The target is the HicB-like antitoxin of toxin-antitoxin system domain-containing protein from Pediococcus.

Target sequence: MKIYPAVYSVRNDLVELIVPDFPGMLIEGKTLVEATEKAEKLITSQLKMPEPSDMKNTHLVEGEHMIMLPINEYSGKNTKRIRRNVTIPQYLNDWAKQSGINVSQVLTEALDQKFKTTV

Starting minibinder sequence: SEENLAEARSEAYRIFRELGPSMIEAAEEEGRDIEASAPIYDADGNEYLATLTYDVASGIMEANLELVEESEDN

Here is the predicted structure of the unmutated complex.
Amino acid sequence: MKIYPAVYSVRNDLVELIVPDFPGMLIEGKTLVEATEKAEKLITSQLKMPEPSDMKNTHLVEGEHMIMLPINEYSGKNTKRIRRNVTIPQYLNDWAKQSGINVSQVLTEALDQKFKTTV
Amino acid sequence: SEENLAEARSEAYRIFRELGPSMIEAAEEEGRDIEASAPIYDADGNEYLATLTYDVASGIMEANLELVEESEDN
């Protein structure tokens, strides 16, 4: 999960939402809930999700409000599990079995960590 | 100044980004809204109260930063 800083304002009964880490992204909704749902869909549809910034160079004007956007990195991604054969050292396999380690979960977590630091 | 406020805001966003996942997990596990606050100090020593709220029903995470005014009794 990545949490992006964002700003919203209400104008003419519409919520306008800006996410500075995604330049040029301006989202409108009838409610804050609608705007944030649209933002999540648009953000998760992108090939890359940049690391969240702290908005150092962003000015807030009167009428703008601070918001945080918690984004599930896997929303809109294909999360269907795929079987993949791998080879690991025997001592680790034997230890994992004895210890009740879910090897698929460990592999998933390791790949996820690598994905977050590479893409 | 605007520069001090911008720095305090950036610090608030950084802190809230770090706290946010645990607040969401707690709120969803407990089925209730969660609020957290922290003091932030700018370069001139002004104190701000940074507040993060999570509404479990809507999934909205709002932030607030208010300057803490000192009052003195004479």
């Amino acid at each position: 999960m990545k949490i992006y800083p964002a700003v919203y304002s209400v104008r003419n009964d519409l919520v306008e939402l800006i996410v500075p880490d995604f330049p040029g992204m301006l989202i409108e909704g009838k409610t804050l809930v609608e705007a944030t749902e649209k933002a999540e869909k648009l953000i998760t549809s992108q090939l890359k999700m940049p690391e969240p910034s702290d908005m150092k160079n962003t000015h807030l004007v009167e009428g703008e409000h601070m918001i945080m956007l918690p984004i599930n990195e896997y929303s809109g991604k294909n999360t269907k599990r795929i079987r993949r054969n791998v080879t690991i050292p025997q001592y680790l396999n034997d230890w994992a079995k004895q210890s009740g380690i879910n090897v698929s979960q460990v592999l998933t977590e390791a790949l996820d960590q690598k994905f977050k630091t590479t893409v | 100044s605007e520069e001090n406020l911008a720095e305090a805001r950036s610090e608030a966003y950084r802190i809230f980004r770090e706290l946010g996942p645990s607040m969401i997990e707690a709120a969803e596990e407990e089925g209730r809204d969660i609020e957290a606050s922290a003091p932030i100090y700018d370069a001139d020593g002004n104190e701000y109260l940074a507040t993060l709220t999570y509404d479990v029903a809507s999934g909205i995470m709002e932030a607030n930063l208010e300057l803490v005014e000192e009052s003195e009794d004479n």

None of these binders has been made or assayed, so all structures and binding effects are computed predictions.

## Variant 1

S10N/Y13F/L52T/E62Q is predicted to bind more weakly than the starting design, which remains the parent, meaning the best design so far. On the binder's first helix, N10 hydrogen-bonds to the backbone of target M55 instead of D54, and F13 loses tyrosine's bond to the backbone of target A6. Binder positions 52 and 62 only graze the target before and after, but A63 loses its backbone pairing with target M66. That loss may matter, though no single swap can be blamed.

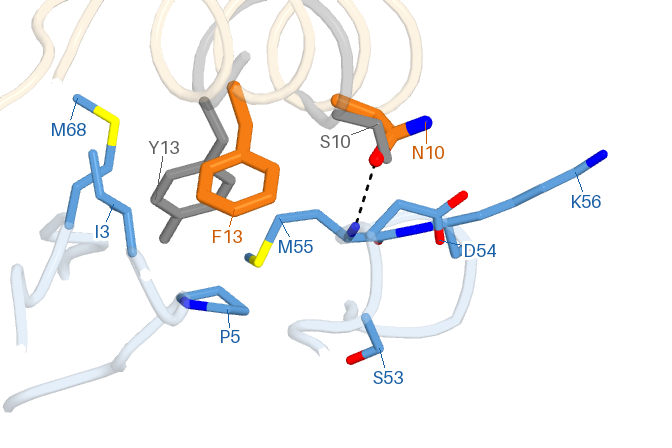
Y13F and S10N near target P5, D54, M55 and K56, with old side chains gray, new ones orange and target residues blue. Dashes in these pictures mark polar contacts in a single prediction; some don't hold up in repeat predictions, and the text doesn't count them.

## Variant 2

Y13F alone is predicted to bind about as tightly as the parent and is not kept. The ring still lies against target P5, D54, M55, M66 and M68. Only the hydroxyl's bond to the backbone of target A6 disappears, so that bond appears to contribute little.

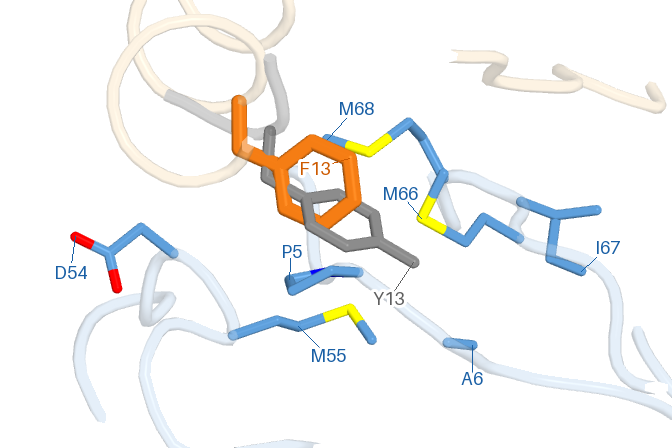
Y13F among target P5, A6, D54, M55, M66 and M68.

## Variant 3

With S10Y/I60H, the design is predicted to bind much more weakly. No reliable bound structure emerges, leaving only the parent's contacts to reason from. There, S10 bonds to the backbone of target D54, and I60, on the binder's third strand, rests against target L32, V33 and T36. Tyrosine may crowd the first site, while polar histidine may suit the largely nonpolar second site poorly.

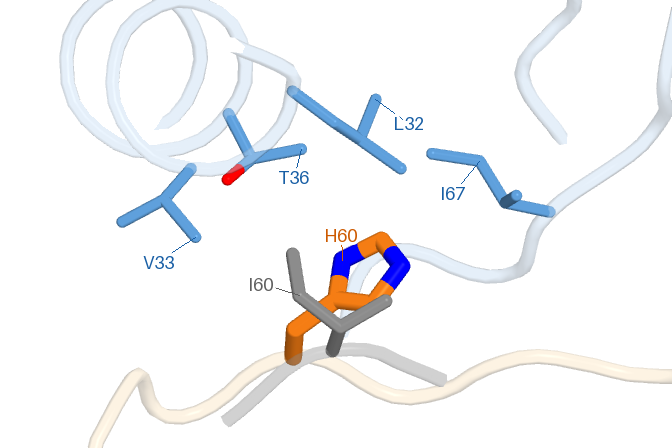
I60H beside target L32, V33, T36 and I67.

## Variant 4

Y13W/R17F/L52Q/G59P is predicted to bind far more weakly, and its placement on the target is uncertain. Tryptophan enlarges the ring beside target P5, and phenylalanine cannot reproduce arginine's hydrogen bond to the backbone of target S53. Binder L52 and G59 have little contact to lose, but changing them could disturb the binder's sheet, especially with proline.

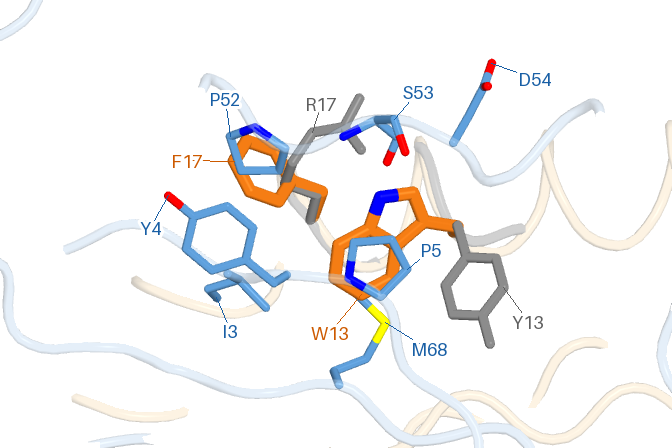
Y13W and R17F overlaid on the parent's pose, near target P5, P52, S53 and D54.

## Variant 5

The single swap Y13V is predicted to bind more tightly and becomes the parent. Valine keeps contact with target P5, D54 and M66 while giving up M55, M68 and the bond to A6. Nearby, binder R14 now touches target D54, and binder R17 gains a salt bridge to D54 and contact with target I3. A smaller side chain may let the helix settle so that its neighbors do more.

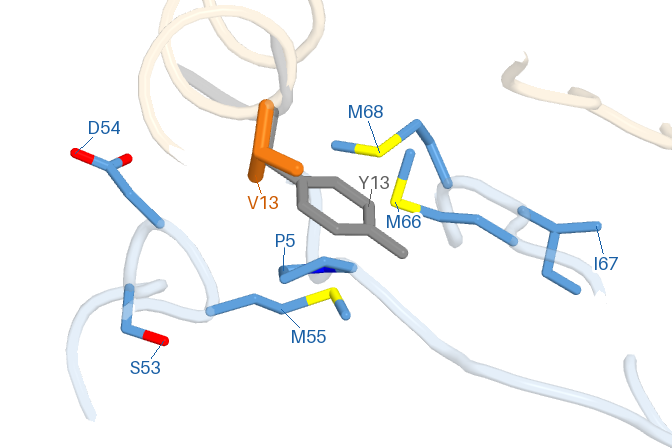
Y13V among target P5, D54, M55, M66 and M68.

## Variant 6

Adding A6M/R17Q/G20A/P39V gives a design predicted to bind more tightly, and all four swaps carry forward. M6 reaches target N57, where alanine had no steady contact, and A20 rests on target I3, which glycine only brushed. Q17 gives up the salt bridge and the contact with target P52, but bonds to the backbone of target I3 as well as S53. Binder V39 makes no lasting contact.

Elsewhere, binder R14 takes over the salt bridge to target D54, and binder E2 bonds to target H59. A better fit around target I3 is plausible, but the credit cannot be divided.

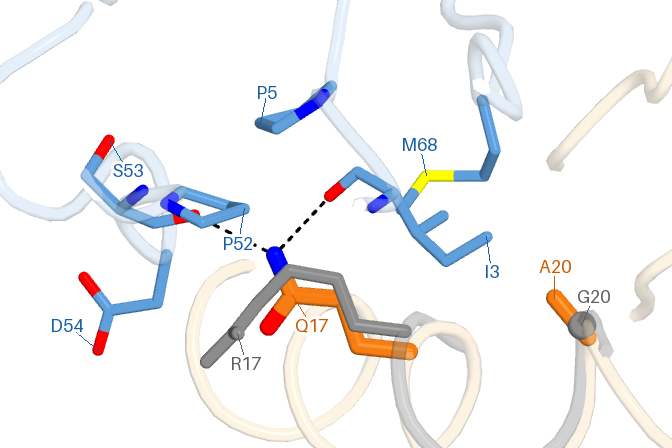
R17Q and G20A near target I3, P52, S53, D54 and M68.

## Variant 7

E7N/R9G/F16Y/S58N is predicted to bind much more weakly, with no dependable model of the complex. Glycine removes the side chain that lay on target L60 and M66 and may loosen the helix. Tyrosine adds a polar hydroxyl to the ring that meets target M68. Binder E7 and S58 had little direct contact to lose.

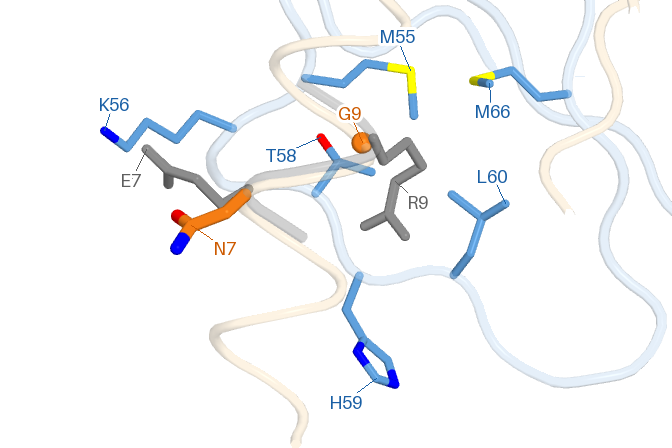
R9G and E7N overlaid on the parent's pose, near target K56, H59, L60 and M66.

## Variant 8

The pair M6Q/V13F is predicted to bind far more weakly. Q6 loses methionine's contact with target N57 and only skims that loop. F13 regains target M55 and M68, while binder S10 shifts its bond from the backbone of target D54 to the side chain. Since valine outperforms tyrosine and phenylalanine roughly matches tyrosine, the returning ring is a likely culprit, although it is not isolated here. Touching more residues need not mean fitting better.

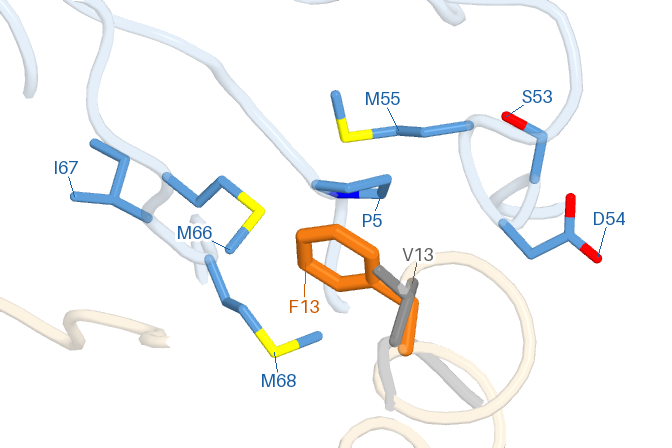
V13F among target P5, D54, M55, M66 and M68.

## Variant 9

With R9A/I60E, the binder is predicted to bind much more weakly and cannot be placed with confidence. Alanine lacks arginine's reach toward target L60 and M66. Glutamate brings a charge to the patch of target L32, V33 and T36, where shedding its water would probably be costly.

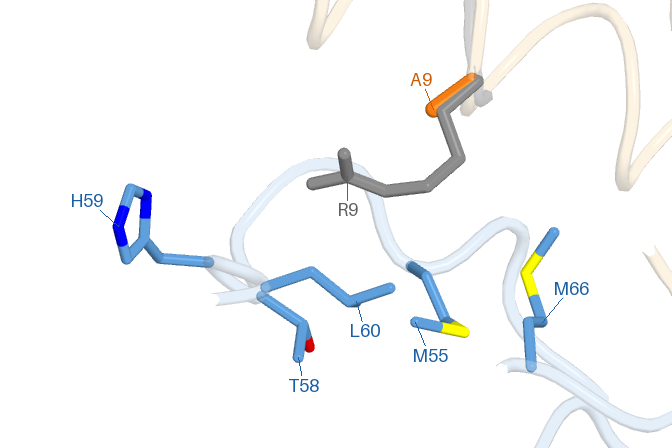
R9A overlaid on the parent's pose, near target M55, T58, L60 and M66.

## Variant 10

E2S/R9Q is predicted to bind more tightly, making it the new parent. Arginine lay against target L60 and M66; glutamine keeps M66 and hydrogen-bonds to the backbone of target M55 and T58. Loops often leave backbone groups available, and an amide can both donate and accept bonds. This may outweigh the bond to target H59 lost with E2S, though neither swap is tried alone. Binder M6 also shifts from target N57 to T58.

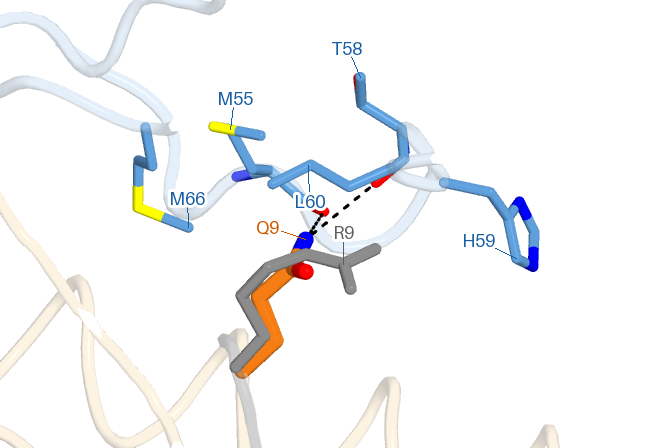
R9Q beside target M55, T58, H59, L60 and M66.

## Variant 11

The combination Q9L/Q17W/P21Y/A63M is predicted to bind far more weakly and yields no trustworthy bound structure. It removes both binder glutamines that bond to the target backbone. It also adds bulk beside target I3 and where the binder's strand pairs with target M66, so lost bonds and crowding are both possible causes.

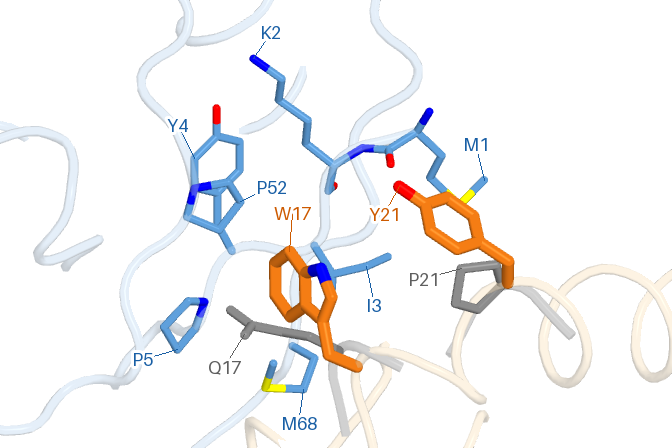
Q17W and P21Y overlaid on the parent's pose, near target M1, I3, P52 and M68.

## Variant 12

S10W/V13M/F16W/P21W gives a binder predicted to bind much more weakly, with its position unresolved. In the parent, these residues meet target D54, P5, M66, M68 and I3. Every replacement is larger, and together they may hold the helix away from that surface.

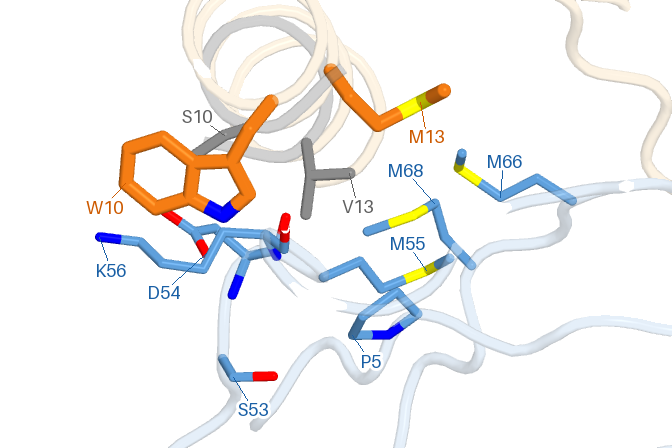
V13M and S10W overlaid on the parent's pose, near target P5, D54, K56 and M66.

## Variant 13

Carrying S10N/I60W, the design is predicted to bind far more weakly, and its new contacts cannot be reliably assigned. Asparagine may disturb serine's bond to target D54, while tryptophan may be too large for the patch at target L32, V33 and T36. Every replacement of binder I60 so far accompanies a large predicted loss, but always alongside another swap.

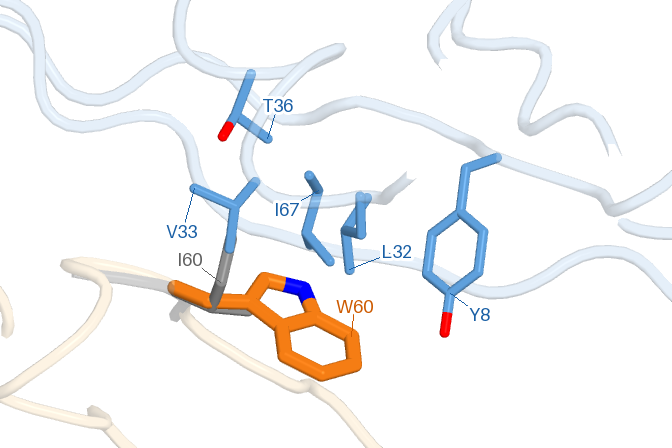
I60W overlaid on the parent's pose, near target Y8, L32, V33 and T36.

## Variant 14

M6Q/I24V leaves predicted binding about the same, so the parent stays. Q6 keeps methionine's contacts with target K56 and H59 and bonds to the backbone of target M55, K56 and T58. V24 meets target M1 and P70 as isoleucine did. The new bonds may merely replace bonds to water, or the swaps may offset each other. Tolerance of M6Q here also points toward V13F as the problem in variant 8.

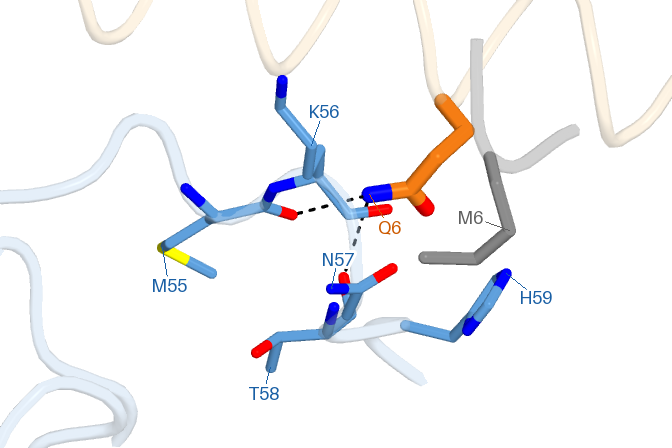
M6Q beside target M55, K56, N57, T58 and H59.

## Variant 15

M6Y/Q17S/A20I/P21I is predicted to bind much more weakly, and no convincing complex emerges. Serine is probably too short to bridge the backbones of target I3 and S53 as glutamine does. The isoleucines add bulk over target I3, and tyrosine puts a rigid ring where flexible methionine followed the target's loop.

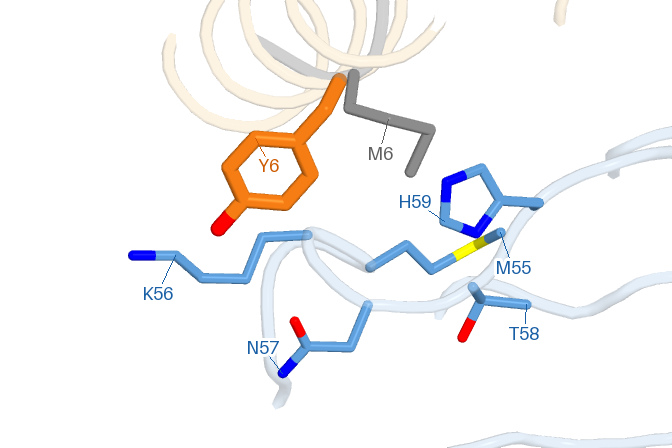
M6Y overlaid on the parent's pose, near target K56, N57, T58 and H59.

## Variant 16

After M6T/Q9I/S10N/M61K, the design is predicted to bind far more weakly, without a well-defined bound position. Isoleucine cannot make glutamine's bonds to target M55 and T58, and binder positions 6 and 10 change along the same loop. Lysine also introduces a charge where binder M61 lay against nonpolar target M68. Any of these could contribute.

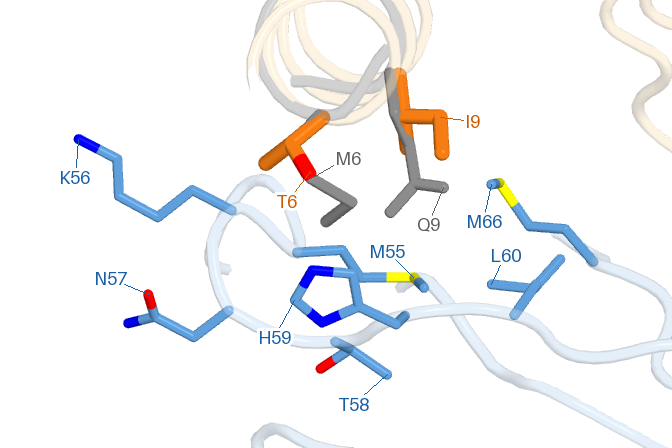
M6T and Q9I overlaid on the parent's pose, near target M55, T58, H59 and M66.

## Variant 17

M6L/Q9M/I24L/E62D is predicted to bind more weakly. L6 keeps target H59 but loses K56 and T58. M9 lies against target L60 and M66 without glutamine's backbone bonds, and the shorter D62 loses glutamate's bond to target Y8. L24 still meets target M1 and P70. Binder F16 gains target M66, while binder P21 leaves target I3. The added nonpolar contacts apparently fail to repay the losses.

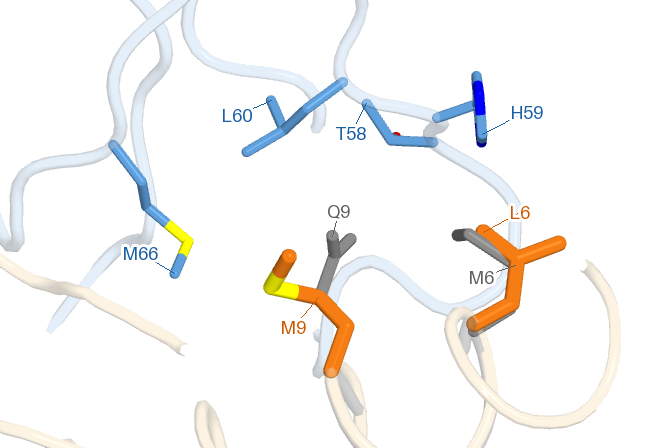
Q9M and M6L near target T58, H59, L60 and M66, with the parent overlaid on the variant's pose.

## Variant 18

On its own, A20L is predicted to bind much more weakly. Leucine touches target I3 as alanine did, and binder R14 gains contact with target D54, but binder F16 comes away from target M68. The larger side chain probably acts as a wedge between helix and target.

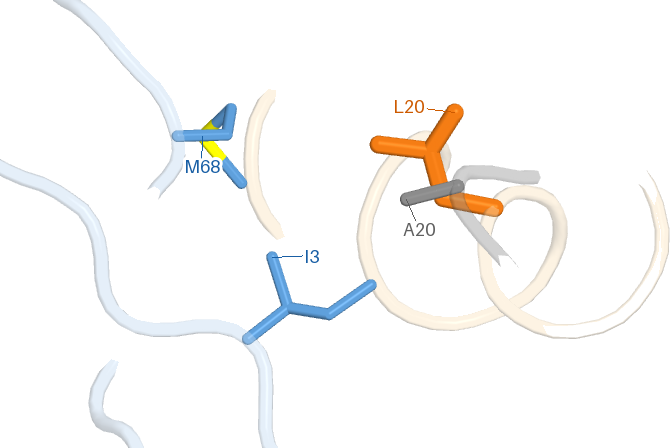
A20L beside target I3 and M68.

## Variant 19

With only P21L changed, the binder is predicted to bind far more weakly and has no reliable placement. Proline's compact ring rests on target I3 in the parent. Leucine is also nonpolar, so the cause may be its size or the loss of proline's influence on helix shape; the contacts cannot settle this.

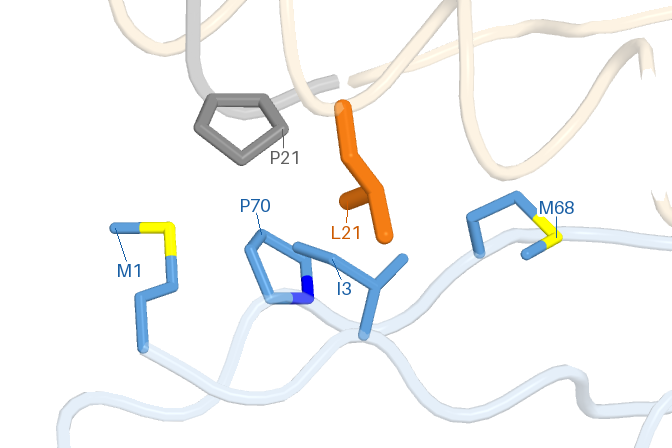
P21L overlaid on the parent's pose, near target M1, I3, M68 and P70.

## The final design

The best design is variant 10, which carries E2S/A6M/R9Q/Y13V/R17Q/G20A/P39V and is predicted to bind much more tightly than the start.

Final sequence: SSENLMEAQSEAVRIFQELAPSMIEAAEEEGRDIEASAVIYDADGNEYLATLTYDVASGIMEANLELVEESEDN

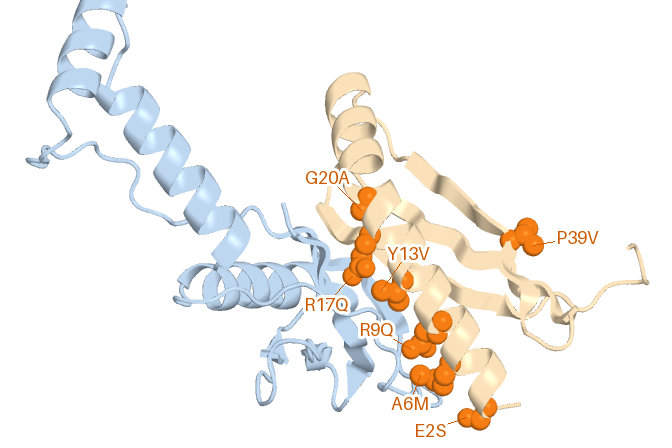
The final complex, with the target pale blue, the binder pale orange and side chains that differ from the start as orange spheres.

Along the binder's first helix, the predictions favor compact side chains at the close contacts: valine at 13 against target P5, D54 and M66, and alanine at 20 and proline at 21 against target I3. These preferences have the firmest support, because single swaps test them.

Combined swaps suggest glutamines at binder positions 9 and 17, where they bond to the target backbone. Binder S10 and R14 supply a hydrogen bond and a salt bridge to target D54, while position 6 appears to accept flexible methionine or glutamine. Nonpolar binder residues cover nonpolar surface: F16, L52 and M61 on target M68, I24 on target M1 and P70, and I60 on target L32, V33 and T36. On the third strand, binder M61 and A63 pair backbones with target M68 and M66, and binder E62 bonds to target Y8.

The predictions argue against an aromatic ring at binder position 13 and leucine at 20 or 21. With less certainty, they also disfavor enlarging S10, removing the glutamines at 9 and 17, and putting charged or much bulkier residues at the third strand's nonpolar contacts.